# Reading a minibinder's interface with CheW, edit by edit

The starting design is a 91-residue minibinder that lays its second helix across CheW, a chemotaxis protein from a gammaproteobacterium. Its first helix, fourth helix and C-terminal tail touch neighboring surfaces, while an acidic N-terminal loop reaches over the target's strands. All structures here are modeled, and every verdict on binding is a prediction drawn from them, not a measurement.

Target sequence: MGREWVGVALRMAGDLYLVAREETREVLGVPASTTRVPGARSWIKGLANVRGQLLPIIDLRHFLGSGVTPVTRNTRVVVVNHREIPAGLLVDEVLGFRRFAESEFSGDAPPTVARCERYLAGAFRRGEEQWPVLSLRQVLESPAFTEAAA

Starting binder: DEKDDEDDEDDFDDDDDGFYSDDDESFFNVPNSRFLVMLLKLYVREQIKAVEASEDEDDKEYELAALNELLNNLDDNPSEVFQRILQLFLQ

Structure prediction before any mutation:
Amino acid sequence: MGREWVGVALRMAGDLYLVAREETREVLGVPASTTRVPGARSWIKGLANVRGQLLPIIDLRHFLGSGVTPVTRNTRVVVVNHREIPAGLLVDEVLGFRRFAESEFSGDAPPTVARCERYLAGAFRRGEEQWPVLSLRQVLESPAFTEAAA
Amino acid sequence: DEKDDEDDEDDFDDDDDGFYSDDDESFFNVPNSRFLVMLLKLYVREQIKAVEASEDEDDKEYELAALNELLNNLDDNPSEVFQRILQLFLQ
């Protein structure tokens, strides 16, 4: 059959997004504590100690301009797989893996997906639904992200 | 509600401490991530400001010297500073 694409489905501000599996390392619960970095942008929640390593915790939807992520029982941290930028992305929910045929992909992302259009790689279509694909690399390597000072 | 016949009952329900990649158990392979160094410089500078503004004069000179040492070493020995900050501030 055709080649298969696998992504992690996550929720931000009520909408669902896909992230390529290879852009993630793991999914964690919200750390028990974080240490604030007062000079950093507000969407940087702080620094956490995860298994003896420093991990910056980032409110992804806040970075995107879609409000502050509430901490609930569903809130998760997606640890990114990036060669130079360690980060855990706080998201409203992680819904698990989703699988698509590559033929279901379109490079045209939905134009109404708010505030993250410049970070979308495209979308998968299934029936009448579109599943936008968020590129974590484009987020993390953007000037808006890398200039973390207030 | 449900739009397709695929179920979201994948194994992401956190029965343990999370989902792991096979590649590398470290968050980064470069001991001096520029992004992390930048954040730590911001953190240490704010700690210096807080100590300078404190009305508690006990040990102020010692605390400032320790913080300035951390700041000065972030460019040269970032891995050592990461571990020192973990030990002192983010237990």
């Amino acid at each position: 059959m055709g080649r298969e694409w696998v992504g992690v489905a996550l929720r931000m501000a009520g909408d669902l997004y896909l992230v390529a599996r290879e852009e993630t390392r793991e999914v964690l619960g919200v750390p028990a504590s974080t240490t604030r970095v007062p000079g950093a942008r507000s969407w940087i929640k702080g620094l956490a100690n995860v298994r003896g390593q420093l991990l910056p915790i980032i409110d992804l939807r806040h970075f995107l301009g879609s409000g502050v992520t509430p901490v609930t029982r569903n809130t998760r941290v997606v640890v990114v797989n990036h060669r130079e930028i360690p980060a855990g992305l706080l998201v409203d929910e992680v819904l698990g893996f989703r699988r698509f045929a590559e033929s279901e992909f379109s490079g045209d992302a939905p134009p109404t997906v708010a505030r993250c259009e410049r970070y979308l790689a495209g979308a998968f279509r299934r029936g009448e639904e579109q599943w936008p694909v968020l590129s974590l690399r484009q987020v993390l390597e953007s000037p808006a992200f890398t200039e973390a000072a207030a | 509600d449900e739009k397709d016949d695929e179920d979201d009952e994948d194994d992401f329900d956190d029965d343990d401490d999370g989902f792991y990649s096979d590649d590398d158990e470290s968050f980064f392979n470069v001991p001096n991530s520029r992004f992390l160094v930048m954040l730590l410089k911001l953190y240490v500078r704010e700690q210096i400001k807080a100590v300078e503004a404190s009305e508690d004069e006990d040990d102020k000179e010692y605390e400032l010297a320790a913080l300035n040492e951390l700041l000065n070493n972030l460019d040269d020995n970032p891995s050592e500073v990461f571990q020192r900050i973990l030990q002192l501030f983010l237990q």

Each mutant is built on the running best and compared with it. Edited residues always belong to the binder.

## Helices 1 and 2 and their neighbors

Changing Leu36 to Arg and Leu39 to Tyr is predicted to destabilize the complex severely. In helix 2, Leu36 rests against target Pro56 and Pro86, and Leu39 against target Ile44 and Pro56. The mutant has no reliable docking pose. A charge and a bulky ring probably suit this nonpolar patch poorly, though their effects cannot be separated. Both leucines stay.

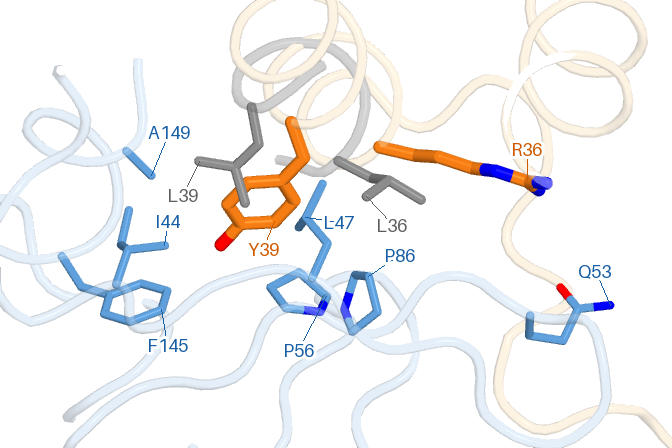
Leu36 to Arg and Leu39 to Tyr near target Ile44, Pro56 and Pro86, with old side chains gray, new ones orange and target residues blue. These views use one predicted model apiece and draw its polar contacts as dashes; the text counts only contacts that most of the models share.

Lys3 to Arg with Glu25 to Phe leaves predicted binding about the same. Loop position 3 has no lasting contact either way. In helix 1, Phe25 reaches target Arg25, and binder Asp16 gains a salt bridge to target Arg21. These additions bring no clear benefit, and the edits are dropped.

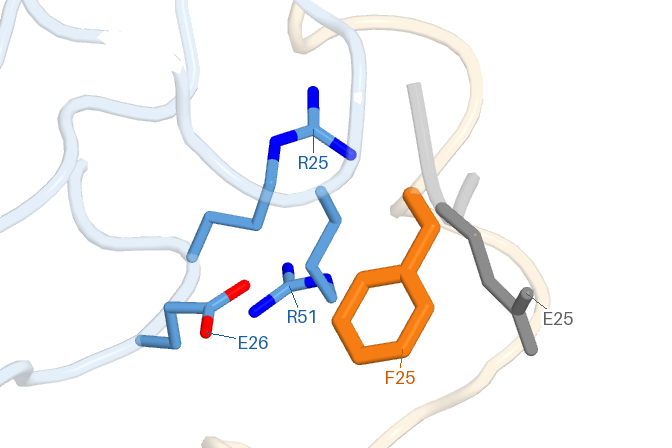
Glu25 to Phe, shown with target Arg25, Glu26 and Arg51.

Phe28 to Leu and Gln83 to Asp make no appreciable difference to predicted binding. Phe28 only grazes target Leu54 and Pro86, whereas Leu28 settles against target Gln53 and Leu55. In helix 4, position 83 loses a faint contact with target Gly52. The starting design remains the running best.

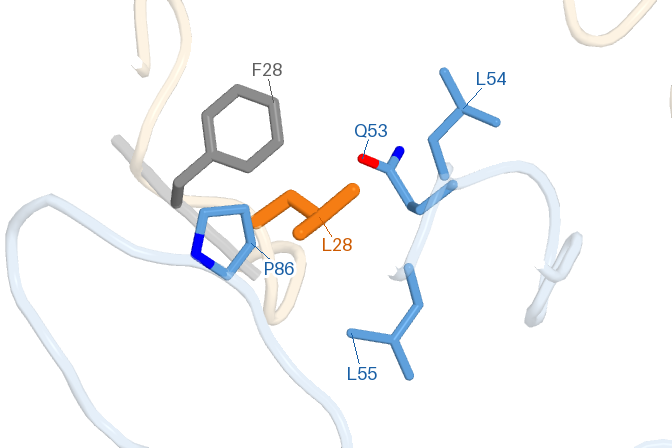
Phe28 to Leu among target Gln53, Leu54, Leu55 and Pro86.

A mutant with Leu42 to Asp and Leu86 to Gln is predicted to bind far worse and is discarded. Leu42 in helix 2 covers target Val37, Gly39, Ala40 and Ala149, and Leu86 in helix 4 lies against target Asn49, Gln53 and Leu54. No dependable pose survives. Burying polar groups means stripping away their water, a plausible cost at either site.

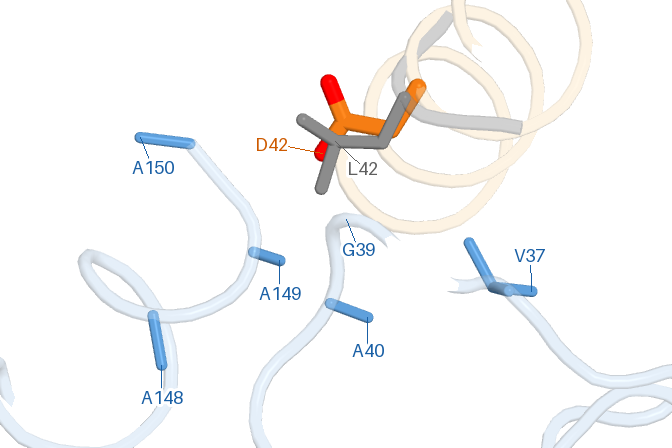
Leu42 to Asp beside target Val37, Gly39, Ala40 and Ala149.

Phe19 to Arg together with Met38 to Gln is predicted to strengthen binding. Loop residue 19 gives up its contacts with target Glu26 and Phe97, and the pose shifts. In helix 2, Gln38 keeps methionine's contact with target Ala148 and adds hydrogen bonds to the backbone of target Thr146, Ala148 and Ala149. An amide suits exposed backbone, which may explain the gain, although neither edit is tested alone. This becomes the running best.

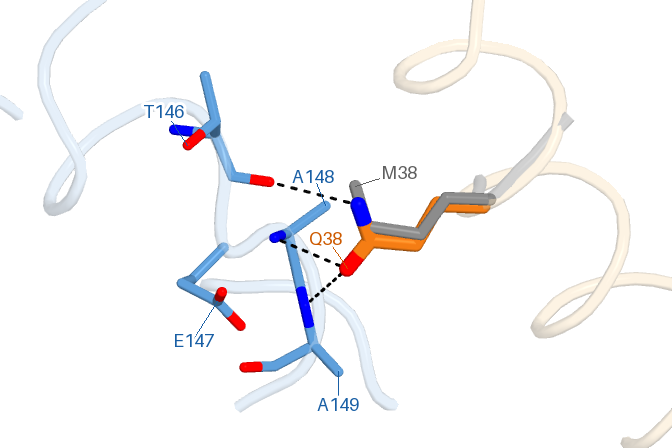
Met38 to Gln alongside target Thr146, Glu147, Ala148 and Ala149.

Adding Asp7 to Ser and Tyr43 to Phe is predicted to stabilize the complex further. Loop position 7 has no steady partner before or after. In helix 2, Tyr43 touches target Thr35, while Phe43 also reaches target Val37. Losing the hydroxyl may let the ring sit more comfortably there, even as Gln38 loses its bonds to target Thr146 and Ala149. Both edits are carried forward.

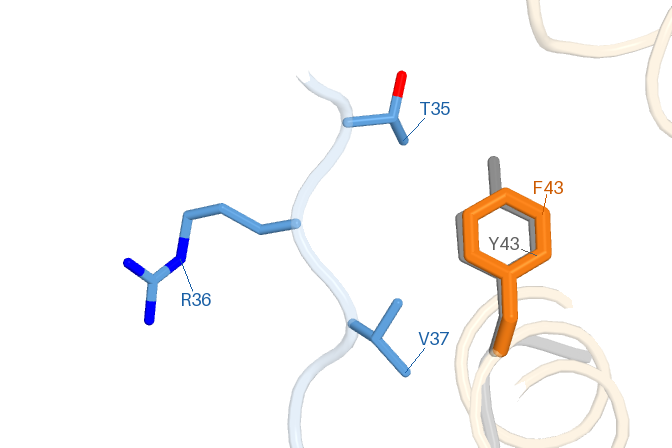
Tyr43 to Phe next to target Thr35, Arg36 and Val37.

Combining Asp11 to Phe, Phe27 to Tyr and Phe43 to Met is predicted to weaken binding. Loop position 11 stays marginal. In helix 1, Tyr27 adds hydrogen bonds to target Glu26 and Arg51, and Met43 trades target Thr35 for Leu47. Elsewhere, binder Phe12 loses target Phe97, and binder Leu90 loses its backbone bond to target Asn49. Those losses may outweigh the new bonds, but no single edit can be blamed. None is kept.

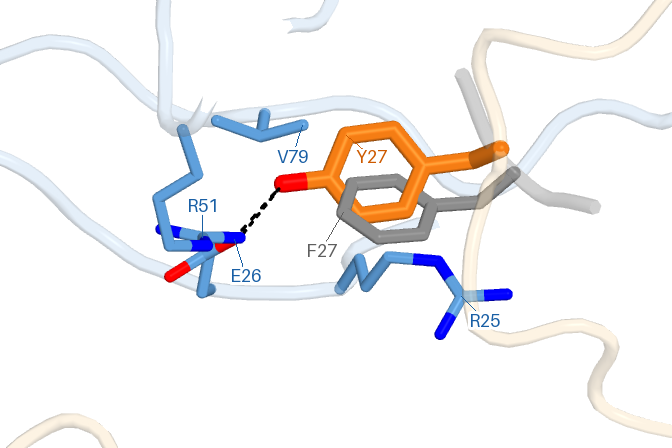
Phe27 to Tyr with target Arg25, Glu26, Arg51 and Val79.

## The tail and the loops

With Leu36 to Thr, Leu90 to Ile and Gln91 to Ser, the binder is predicted to bind much worse, so these edits are abandoned. Thr36 loses target Pro56 and only brushes Pro86. In the tail, Ile90 loses target Leu54 and the backbone bond to Asn49, while Ser91 adds only faint contacts. Threonine and isoleucine both branch close to the backbone, and may lack the reach that leucine offers at these sites.

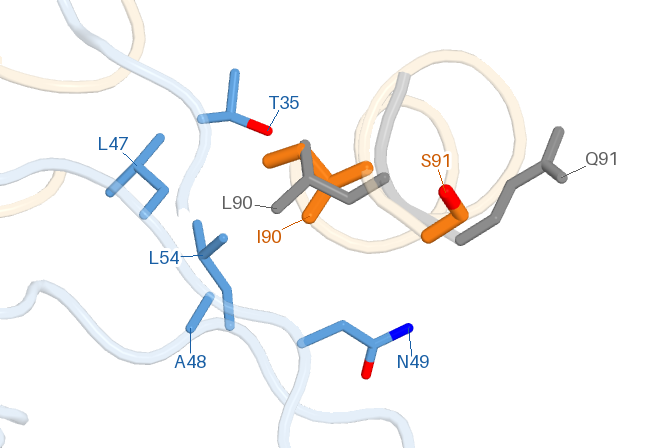
Leu90 to Ile and Gln91 to Ser near target Thr35, Leu47, Asn49 and Leu54.

Predicted binding holds steady with Ser7 to Glu and Asp24 to Ser, which are not retained. Neither position engages the target consistently, before or after. Since an acid can return to position 7 without evident cost, Phe43 looks the likelier source of the earlier gain.

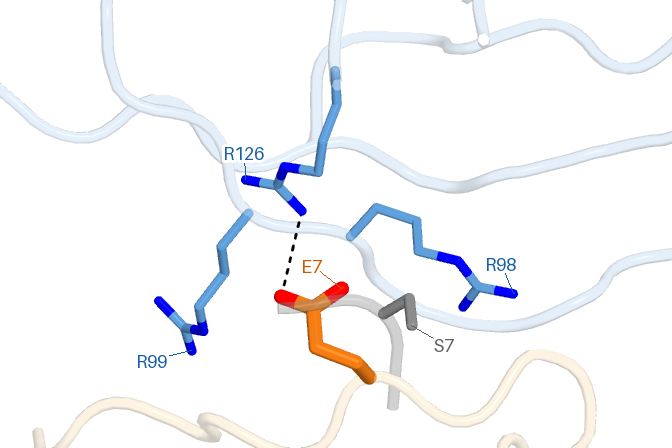
Ser7 to Glu, shown with target Arg98, Arg99 and Arg126.

The mutant carrying Val30 to Gln, Arg34 to Pro and Glu46 to Asp is predicted to bind better. Loop residue 30 moves from target Arg83 and Glu84 to Pro86. Arg34 has no steady partner, but Pro34 meets target Glu84, and Asp46 keeps the contact with target Pro38. Binder Phe35 gains target Thr146, and Gln38 recovers its lost backbone bonds. Proline often fits the beginning of a helix, so it may help seat helix 2, though the edits are not tested separately. All three join the running best.

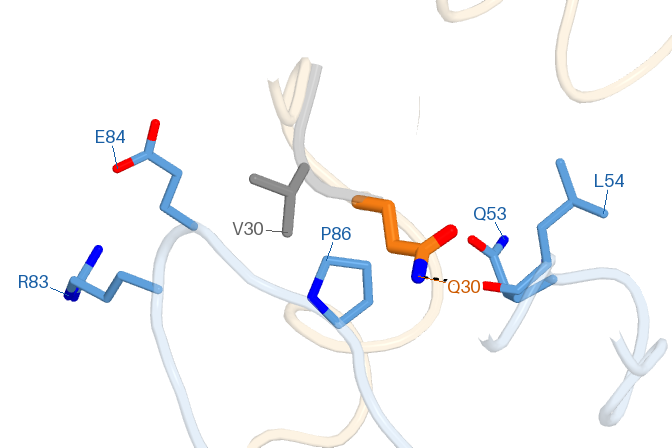
Val30 to Gln near target Arg83, Glu84 and Pro86.

Asp1 to Ser plus Ser21 to Asn has essentially no effect on predicted binding. The N-terminus makes no lasting contact, and loop residue 21 just skims target Arg25 in either form. The running best stands.

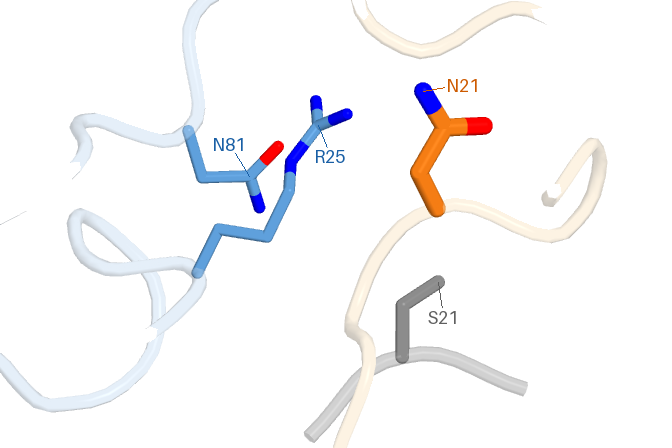
Ser21 to Asn near target Arg25 and Asn81, with the old binder overlaid on the new pose.

Asp11 to Ile, Asp22 to Leu and Asn29 to Arg together are predicted to bind about as well as the running best. Ile11 touches target Phe97 as the aspartate does, Leu22 picks up target Arg25, and Arg29 comes lightly against target Gln53. Extra hydrophobic surface in these loops seems to buy little, and the edits are set aside.

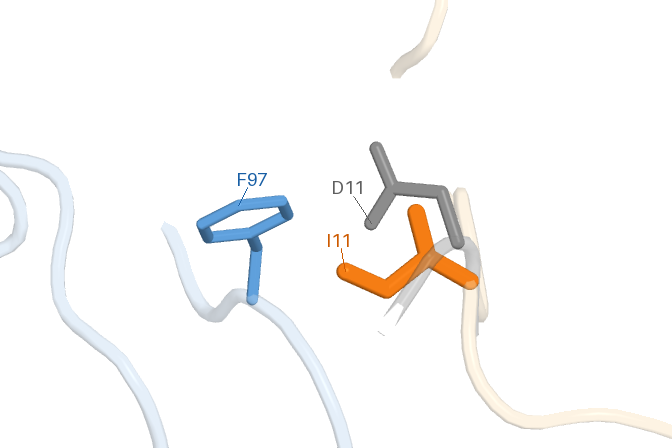
Asp11 to Ile beside target Phe97.

## Helix 2 and the outer contacts

Glu6 to Asn with Leu42 to Lys is predicted to weaken binding sharply. Position 6 has no stable contact in either design. Lys42 bonds to the backbone of target Ala150 but loses Val37 and Gly39. The pose shifts, and binder Phe35 slips off target Thr146 and Ala148. Mutants with either charge at position 42 fare badly, suggesting a need for a nonpolar side chain. Neither edit is kept.

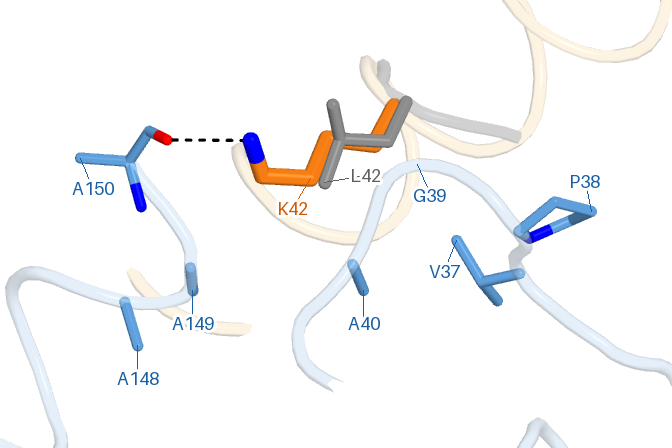
Leu42 to Lys among target Val37, Gly39, Ala40, Ala149 and Ala150.

Little changes in predicted binding with Phe12 to Ile and Phe35 to Tyr. The smaller Ile12 keeps target Val8, Val27 and Phe97 while losing Val94 and Gly96. Tyr35 loses target Pro56 but holds Ile85, Phe145, Thr146 and Ala148. Enough nonpolar contact apparently remains at both sites. The running best keeps its phenylalanines.

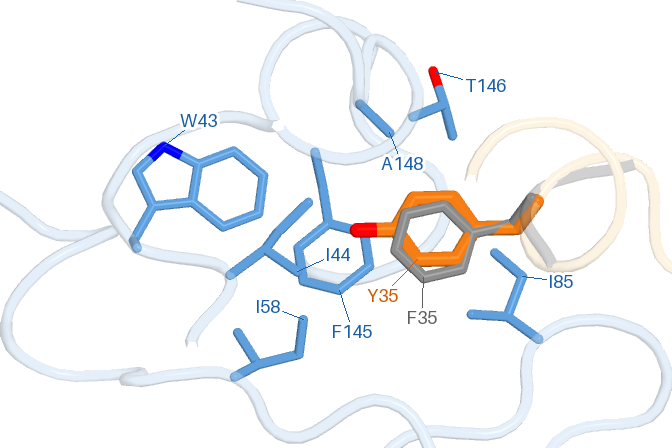
Phe35 to Tyr with target Ile85, Phe145, Thr146 and Ala148.

Tyr20 to Leu, Phe43 to Tyr and Leu90 to Asn are jointly predicted to destabilize the complex. Tyr20 spreads over target Arg21, Thr24, Arg25, Glu26 and Phe97, whereas Leu20 merely grazes Arg25. Position 43 still touches target Thr35. Asn90 retains only a slight contact with target Asn49, and binder Phe89 moves onto the vacated surface. Lost coverage at 20 and 90 is a plausible cause, and the mutant is dropped.

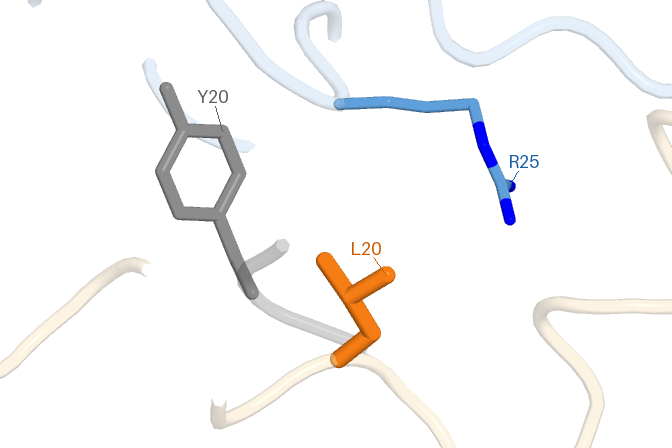
Tyr20 to Leu near target Arg25, with the old binder overlaid on the new pose.

Swapping Phe12 to Met and Leu90 to Met is predicted to be roughly neutral. Met12 keeps phenylalanine's partners except target Val94. Met90 preserves the contacts with target Thr35, Leu47, Ala48 and Leu54, along with the backbone bond to Asn49. A flexible hydrophobic chain seems an adequate substitute, but is not adopted.

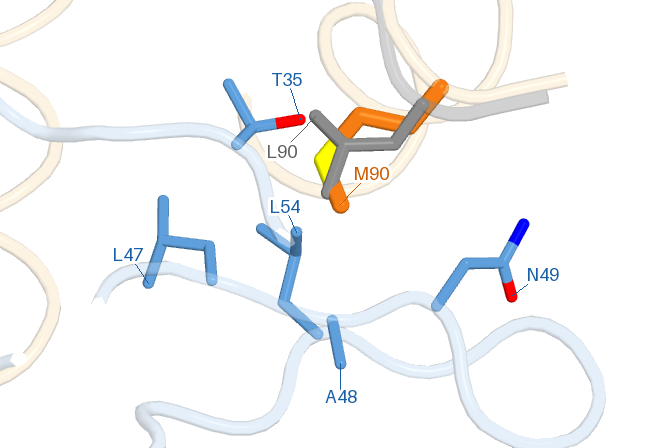
Leu90 to Met against target Thr35, Leu47, Ala48, Asn49 and Leu54.

For Arg19 to Lys and Phe82 to Ile, predicted binding stays level, as does the running best. Arg19 sits against target Arg51, while Lys19 has no steady contact, which may relieve charge repulsion. In helix 4, Ile82 still meets target Leu54, although binder Leu90 loses target Thr35 and Leu54.

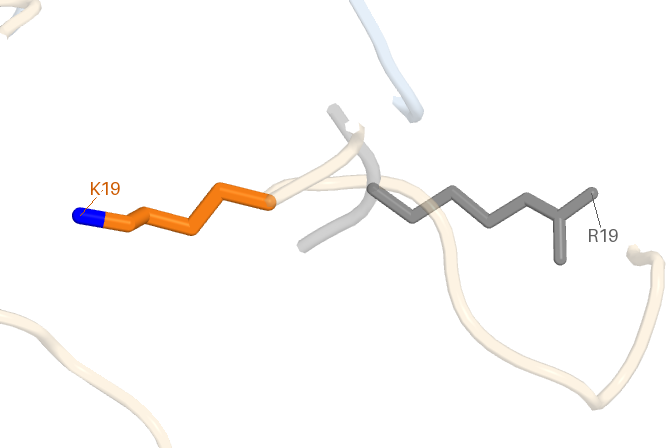
Arg19 to Lys, with the old binder overlaid on the new pose and no target residue near enough to draw.

Phe27 to Asp, Pro31 to Trp and Phe82 to Met leave the predicted stability of the complex about unchanged and are not carried forward. Asp27 gives up target Arg25 and Gln53, Trp31 finds no partner, and Met82 keeps target Leu54. Although the pose shifts, the ring at 27 appears dispensable.

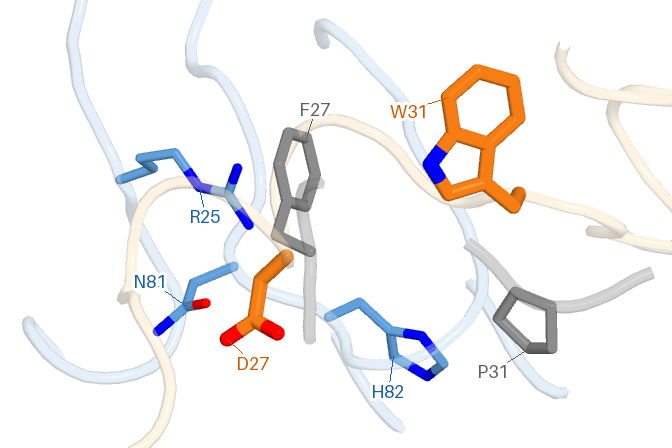
Phe27 to Asp and Pro31 to Trp near target Arg25, Asn81 and His82, with the old binder overlaid on the new pose.

## The resulting interface

The best design overall carries Asp7 to Ser, Phe19 to Arg, Val30 to Gln, Arg34 to Pro, Met38 to Gln, Tyr43 to Phe and Glu46 to Asp. It is predicted to bind far better than the start, with a confidently modeled interface.

Final binder: DEKDDESDEDDFDDDDDGRYSDDDESFFNQPNSPFLVQLLKLFVRDQIKAVEASEDEDDKEYELAALNELLNNLDDNPSEVFQRILQLFLQ

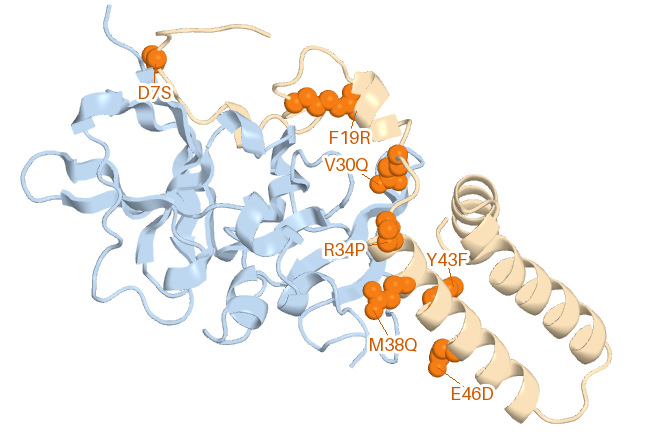
The whole final complex, with the target pale blue, the binder pale orange and side chains that differ from the start as orange spheres.

The predictions favor a largely nonpolar face on binder helix 2: an aromatic ring at 35, leucines at 36 and 39 over target Pro56, leucine at 42 against target Val37 through Ala40, and phenylalanine at 43. Gln38 supplies hydrogen bonds to the target's C-terminal backbone, and Pro34 begins the helix, though both arrive alongside other edits.

Around target Leu54, the favored binder residues are Leu86, a hydrophobic side chain at 82, and leucine or methionine at 90. In the long loop, the predictions support keeping Tyr20 and a nonpolar residue at 12 near target Phe97.

The changes to avoid, all judged from combined edits, are a charge at 42, charged or polar replacements for leucines 36, 39 and 86, and isoleucine or asparagine at 90. Extra contacts at the rim, such as those with target Arg25, bring little predicted benefit.